# Fitting a minibinder to a phytocyanin surface

The binder covers a surface where helices, strands and loops of the target meet, with leucine, methionine and aromatic side chains bordered by lysines and asparagines. The target is a phytocyanin domain-containing protein from Pentapetalae, and the binder is a 64-residue design with two helices.

Target sequence: MARLTHAQALILLLSASMWAVSMASRQHGFNNTGWSYNNGWSYKRPPCPKNSTSDTPSKIVVGGSQNWTFGVNYANWALKNGPFYFNDTLVFKYDPPSDTNIHPHSVYLLPDLWSFLKCDLRRAKLVASETQGGGDGFEFVLNSWQPHYFACGGGAGFHCNNGTMKFFVMPMFRRRRY

Starting binder: QDDDDKPENELEEMLKILEELSDDRDNPEWKKQIKAMLKEAMKAVKKKKKHKKKHGKGDKDDEF

Modelled complex:
Amino acid sequence: MARLTHAQALILLLSASMWAVSMASRQHGFNNTGWSYNNGWSYKRPPCPKNSTSDTPSKIVVGGSQNWTFGVNYANWALKNGPFYFNDTLVFKYDPPSDTNIHPHSVYLLPDLWSFLKCDLRRAKLVASETQGGGDGFEFVLNSWQPHYFACGGGAGFHCNNGTMKFFVMPMFRRRRY
Amino acid sequence: QDDDDKPENELEEMLKILEELSDDRDNPEWKKQIKAMLKEAMKAVKKKKKHKKKHGKGDKDDEF
């Protein structure tokens, strides 16, 4: 009982304190150079207007068409595709181990931003094993109002560090909570 | 070893991406919260590098 109230209070406090920081970060999007890595993202077509599926939880395939794969920069992907919301579902798709897949993937949660930056898996918690990414993928529901730090555990941290298979999500409230 | 620069470079790139996003999503607090977290992390990363590099000659009192 206190744990649930504590988690809600912590999430709200974290959200509130982070809201106190300025919002100057919306300055100058950059030019109409189309989609490329260095330009961030294409601004020709913003996401659909707010009322498309904004009130309904979404399913988001992590990495989009690239799935959960070595060498994709998921931290950047998550920034470009955020925000993500409470009750949204992240879908991790990756092949299980086989004779043709000798570098299998997994999904871990890291305890804090420092572990995320260092790809320090020593206190990581397994969320999806190497065999759970097949088929429709492994589904993770964002049901906690706190930062989530995801990483692949492959290669004892090599996939996270050298393959950039890590990202973080701060689930946001949909505005109807007003 | 040169891994000490990797967190700083990653934070710099993420801050750059965040500032280059061209629209306010329908949750304007989101960019602000992420930026604040990344800036705090950047300060801490730079403080750790300063501590680590200054240890040689100042020997006893290079605490910050």

All structures and effects here come from comparing computed predictions, not from measurements. Each variant mutates the binder and is compared with the baseline, the best design so far.

## The two helices

Is the E10I, I34H variant predicted to bind more strongly than the baseline? No, more weakly. In helix 1, I10 trades a salt bridge with target K166 for contact with target L117. In helix 2, H34 still lies against target F168 and M170, where its polar ring may be a poor fit. The binder also shifts, and neither mutation can be blamed alone.

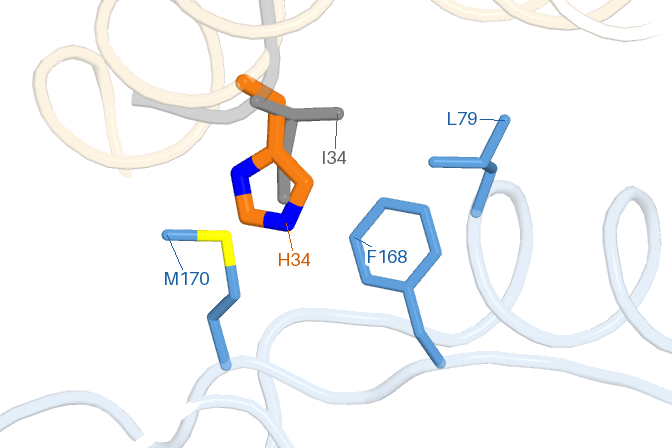
I34H beside target L79, F168 and M170, with the old side chain gray, the new one orange and target residues blue. Each close-up shows one of several predicted models, with close polar atoms joined by dashes; some don't hold up in repeat predictions, and the text doesn't count them.

What is the expected affinity change for P7M with Q33R? An increase. M7 keeps proline's contacts with target L117 and K118 and also reaches W114. Where Q33 only grazed target M170 and M172, R33 rests on them and hydrogen-bonds to the P171 backbone. Either longer side chain may help as the binder resettles. Both mutations enter the baseline.

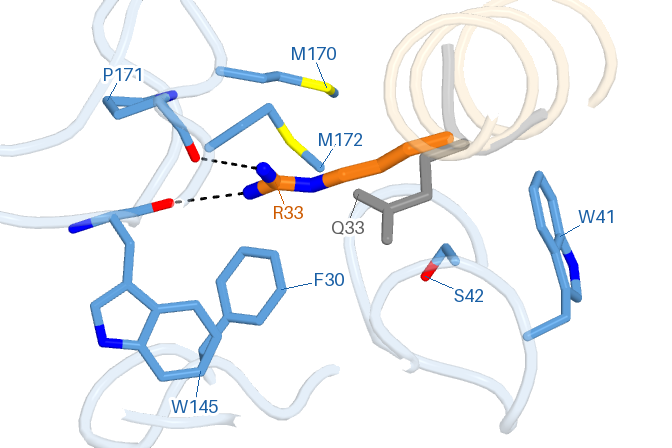
Q33R near target M170, P171 and M172.

## The polar rim

Briefly: E13D with D26N, and predicted binding? No real effect. The shorter D13 loses a hydrogen bond to target N76, and N26, in the connecting loop, loses a faint contact with target R175. Binder R33's backbone bond also disappears, so these interactions seem dispensable.

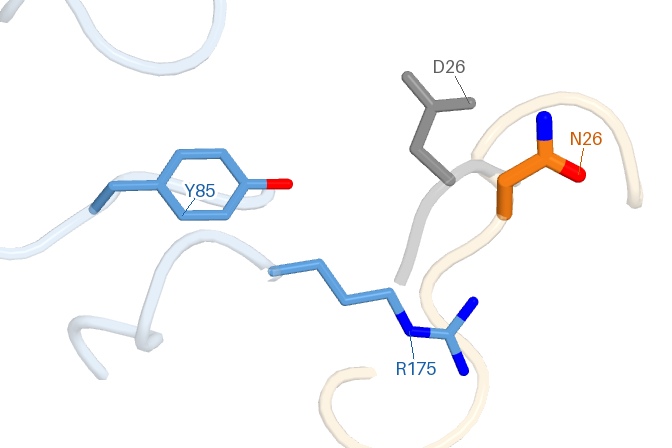
D26N near target Y85 and R175.

Does R33K with K52R make a stronger binder in the model? No, an equivalent one. K33 keeps target M170 but gives up M172 and the bond to P171, suggesting that arginine is not essential. Binder position 52 has no lasting contact either way.

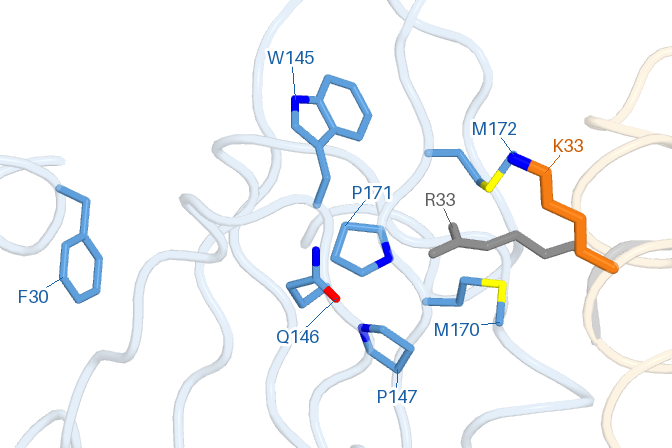
R33K near target M170, P171 and M172.

What affinity change is expected from K6V with R33N? None to speak of. V6 cannot make lysine's hydrogen bond to target N161, and the short N33 only brushes target M170 and M172. This tolerance hints that M7 matters more than R33 in the earlier gain, though no variant isolates it.

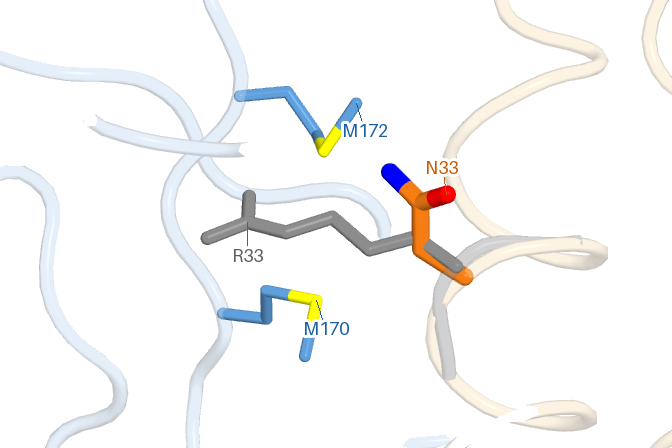
R33N beside target M170 and M172.

## The hydrophobic face and connecting loop

How do I34L and L38I affect predicted binding? They impair it. L34 retains target F168 and M170 but loses L79, while I38 no longer holds against F168. The binder shifts, and its R33 loses the backbone bond. Both mutations only move a side-chain branch, so shape probably matters here as well as hydrophobicity.

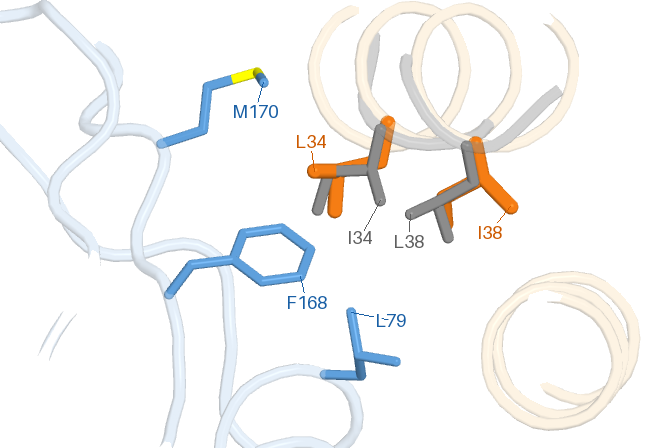
I34L and L38I with target L79, F168 and M170.

Is the M7R, D26Y variant modelled as stronger than the baseline? No, weaker. R7 stays on target L117 and K118 but loses W114, and brings a positive charge near that lysine. Y26 grazes target R175 just as aspartate does. Position 7 is the likelier cause, although the binder also moves.

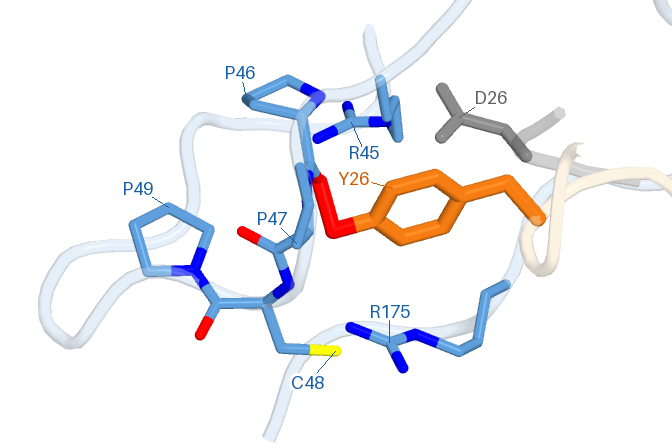
D26Y near target R45, P47 and R175.

What should L21V with W30M do to affinity, as computed? Decrease it. V21, like leucine, makes only glancing contact. W30 spans target L79, G82, P83 and M172, whereas M30 keeps just P83 and M172, and binder I34 slips off L79 too. A new hydrogen bond from binder D24 to target Y85 apparently cannot make up for the missing aromatic ring.

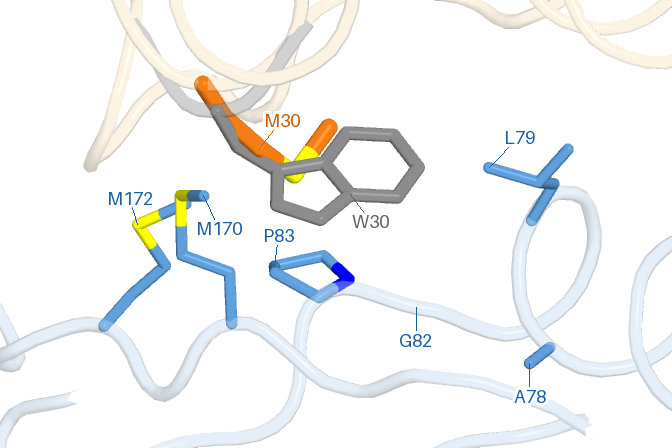
W30M among target L79, G82, P83 and M172.

## In and around the contact patch

In short, D4Y with E40M and predicted binding? No appreciable effect. Neither position, one in each helix, holds a stable target contact before or after. The added hydrophobic surface seems to find no partner.

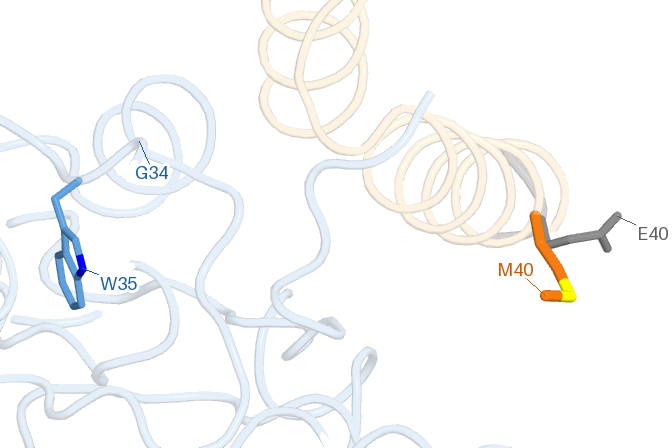
E40M near target G34 and W35.

Is D26Y with K48R predicted to beat the baseline? No, it is equivalent. Y26 drops the faint contact with target R175, and R48 keeps a positive charge close to target K118, as lysine does. Tyrosine being tolerated here points further toward M7R as the earlier problem.

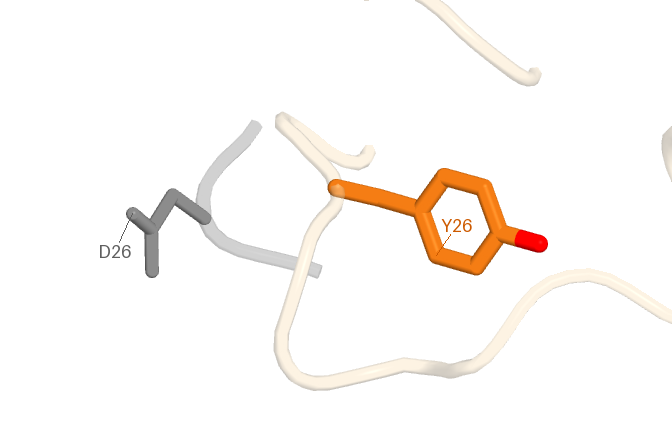
D26Y, with no target residue close enough to draw.

What is the expected affinity change for I17M with P28V? Essentially none. M17 lies against the same target residues as isoleucine, N76, L79 and K80, so this site appears to accept different shapes. Position 28, at the start of helix 2, stays out of the interface.

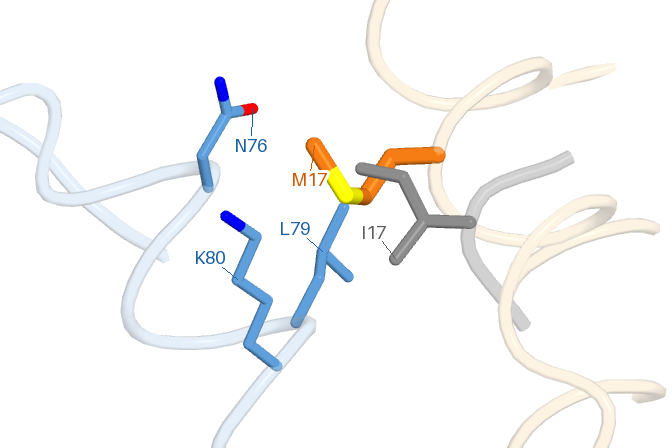
I17M against target N76, L79 and K80.

What about E40G with D62E, and modelled binding? No effect. Neither helix 2 position 40 nor tail position 62 engages the target steadily, in either form. Glycine tends to weaken helices, but no penalty shows here.

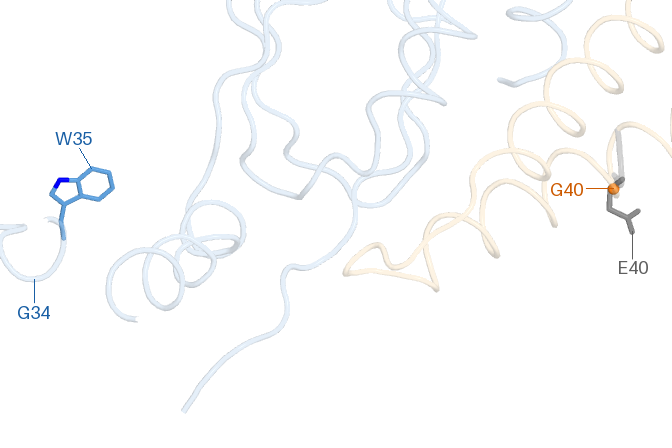
E40G near target G34 and W35.

Is the W30Y, K32I variant a stronger binder by prediction? No, about equal. Y30 keeps tryptophan's contacts with target G82, P83 and M172, and replaces packing on L79 with hydrogen bonds to the A78 and L79 backbone. Position 32 remains uninvolved. Another aromatic ring seems able to fill this site.

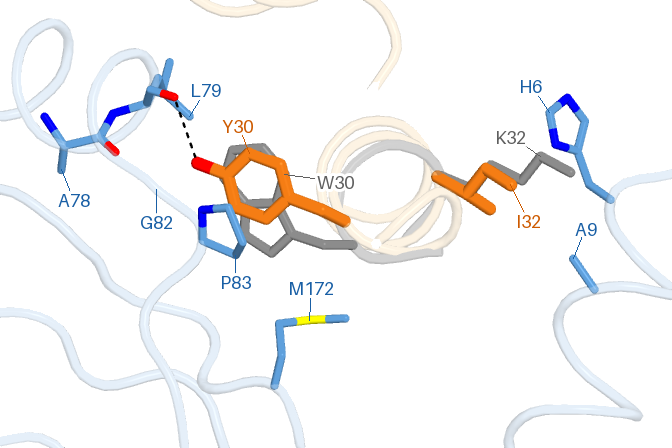
W30Y and K32I, with target A78, L79, G82, P83 and M172.

## Helix 1 and the loops

What affinity change is expected for E10L with I17T? An increase. L10 exchanges the salt bridge to target K166 for packing on L117. T17 keeps isoleucine's contacts with target N76, L79 and K80 while its hydroxyl adds a hydrogen bond to N76. As the binder shifts, its E13 bonds to target N73 and its M14 reaches F116, while its R33 leaves M170 and P171. Credit cannot be divided, but the result suggests that the lost salt bridge alone does not explain the E10I, I34H outcome. Both mutations join the baseline.

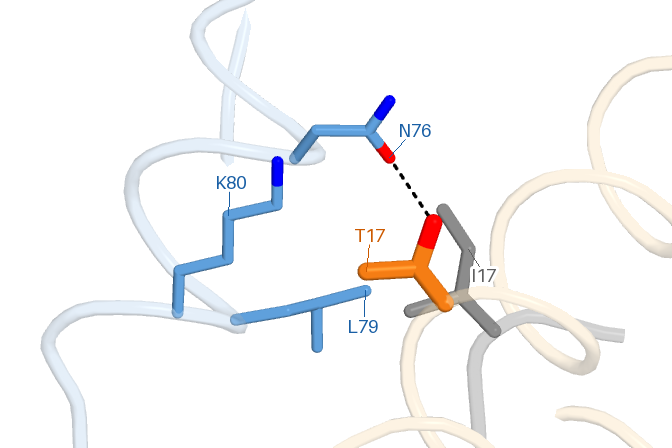
I17T beside target N76, L79 and K80.

Briefly: M14L with F64D, and predicted binding? No real effect. L14 keeps target A75 and L79 but falls short of F116 and F168. Binder L21 gains contact with L79, perhaps compensating. Position 64, at the tail's end, has no steady partner.

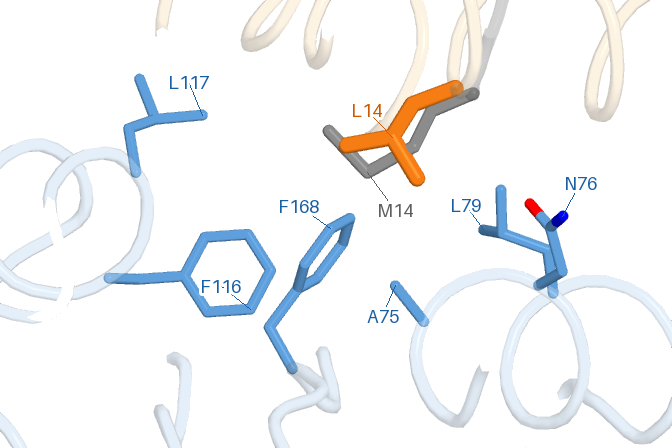
M14L among target A75, L79, F116 and F168.

Does N27L with F64A bind more strongly in the model? No, about the same. Loop residue N27 touches target P83 and M172 and hydrogen-bonds to Y85; leucine does none of this, and A64 stays free. New contacts from binder D3 to target K118 and binder K6 to target N161 may offset the loss.

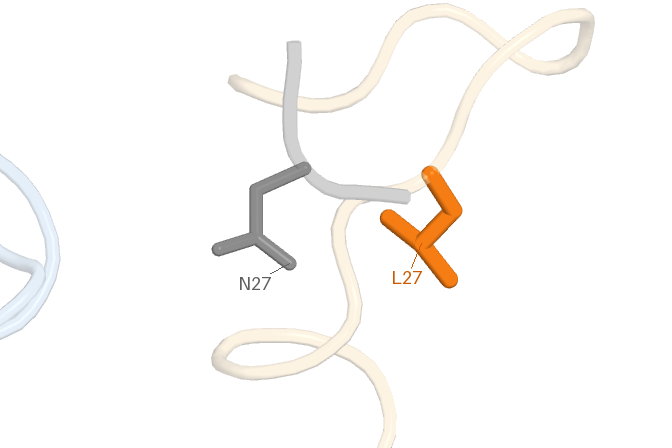
N27L, with no target residue near enough to show.

What is the expected affinity change for L10K with F64W? A decrease. K10 gives up leucine's packing on target L117 and places a positive charge near target K166. Binder T17 and N27 also lose contacts. Since W64 stays clear of the target, repulsion and lost packing at position 10 are the likely cause.

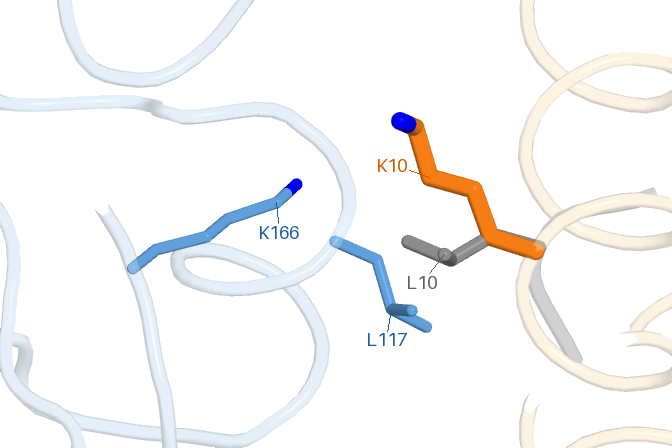
L10K beside target L117 and K166.

And M14L with R25D, for predicted binding? No effect to speak of. L14 again loses target F116 and F168 while binder L21 picks up L79. Loop position 25 has no stable contact in this baseline, which may be why reversing its charge matters little.

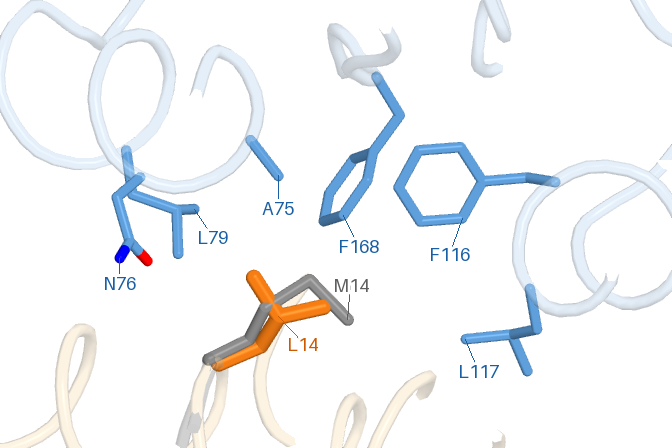
M14L with target A75, L79, F116 and F168.

## The whole interface

The best design carries P7M, E10L, I17T and Q33R. It is predicted to bind better than the start, with a confidently modelled interface.

Final binder: QDDDDKMENLLEEMLKTLEELSDDRDNPEWKKRIKAMLKEAMKAVKKKKKHKKKHGKGDKDDEF

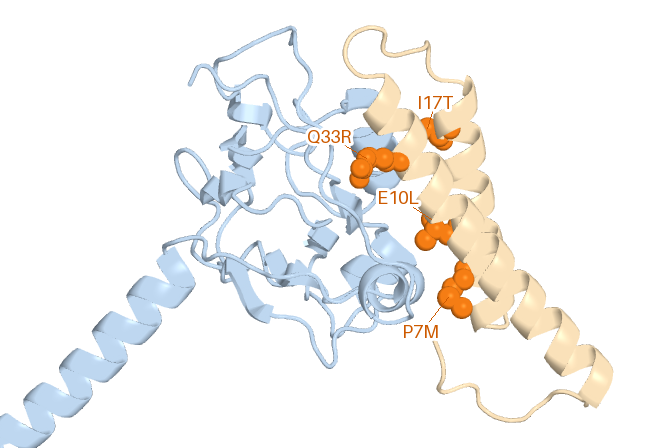
The final complex, with the target pale blue, the binder pale orange and side chains that differ from the start as orange spheres.

The predictions favor a continuous hydrophobic face. On binder helix 1, M7, L10 and L11 cover target L117, with M7 also reaching W114. Binder position 14 accepts methionine or leucine against target L79. Position 17 takes several side chains, and threonine there combines packing with a hydrogen bond to target N76.

On helix 2, the predictions favor an aromatic ring at 30, tryptophan or tyrosine, over target G82, P83 and M172. They also favor keeping I34 and L38 against target F168. Binder M37, A41, A44 and V45 extend this face toward target L113 and W114, though they are untested. Binder positions 13, 26, 27 and 33 and the tail appear forgiving.

Because mutations come in pairs, the cautions are inferences. Avoid positive charge at binder positions 7 and 10, near target K118 and K166, and avoid histidine at 34, altered branching at 34 and 38 together, and losing the ring at 30.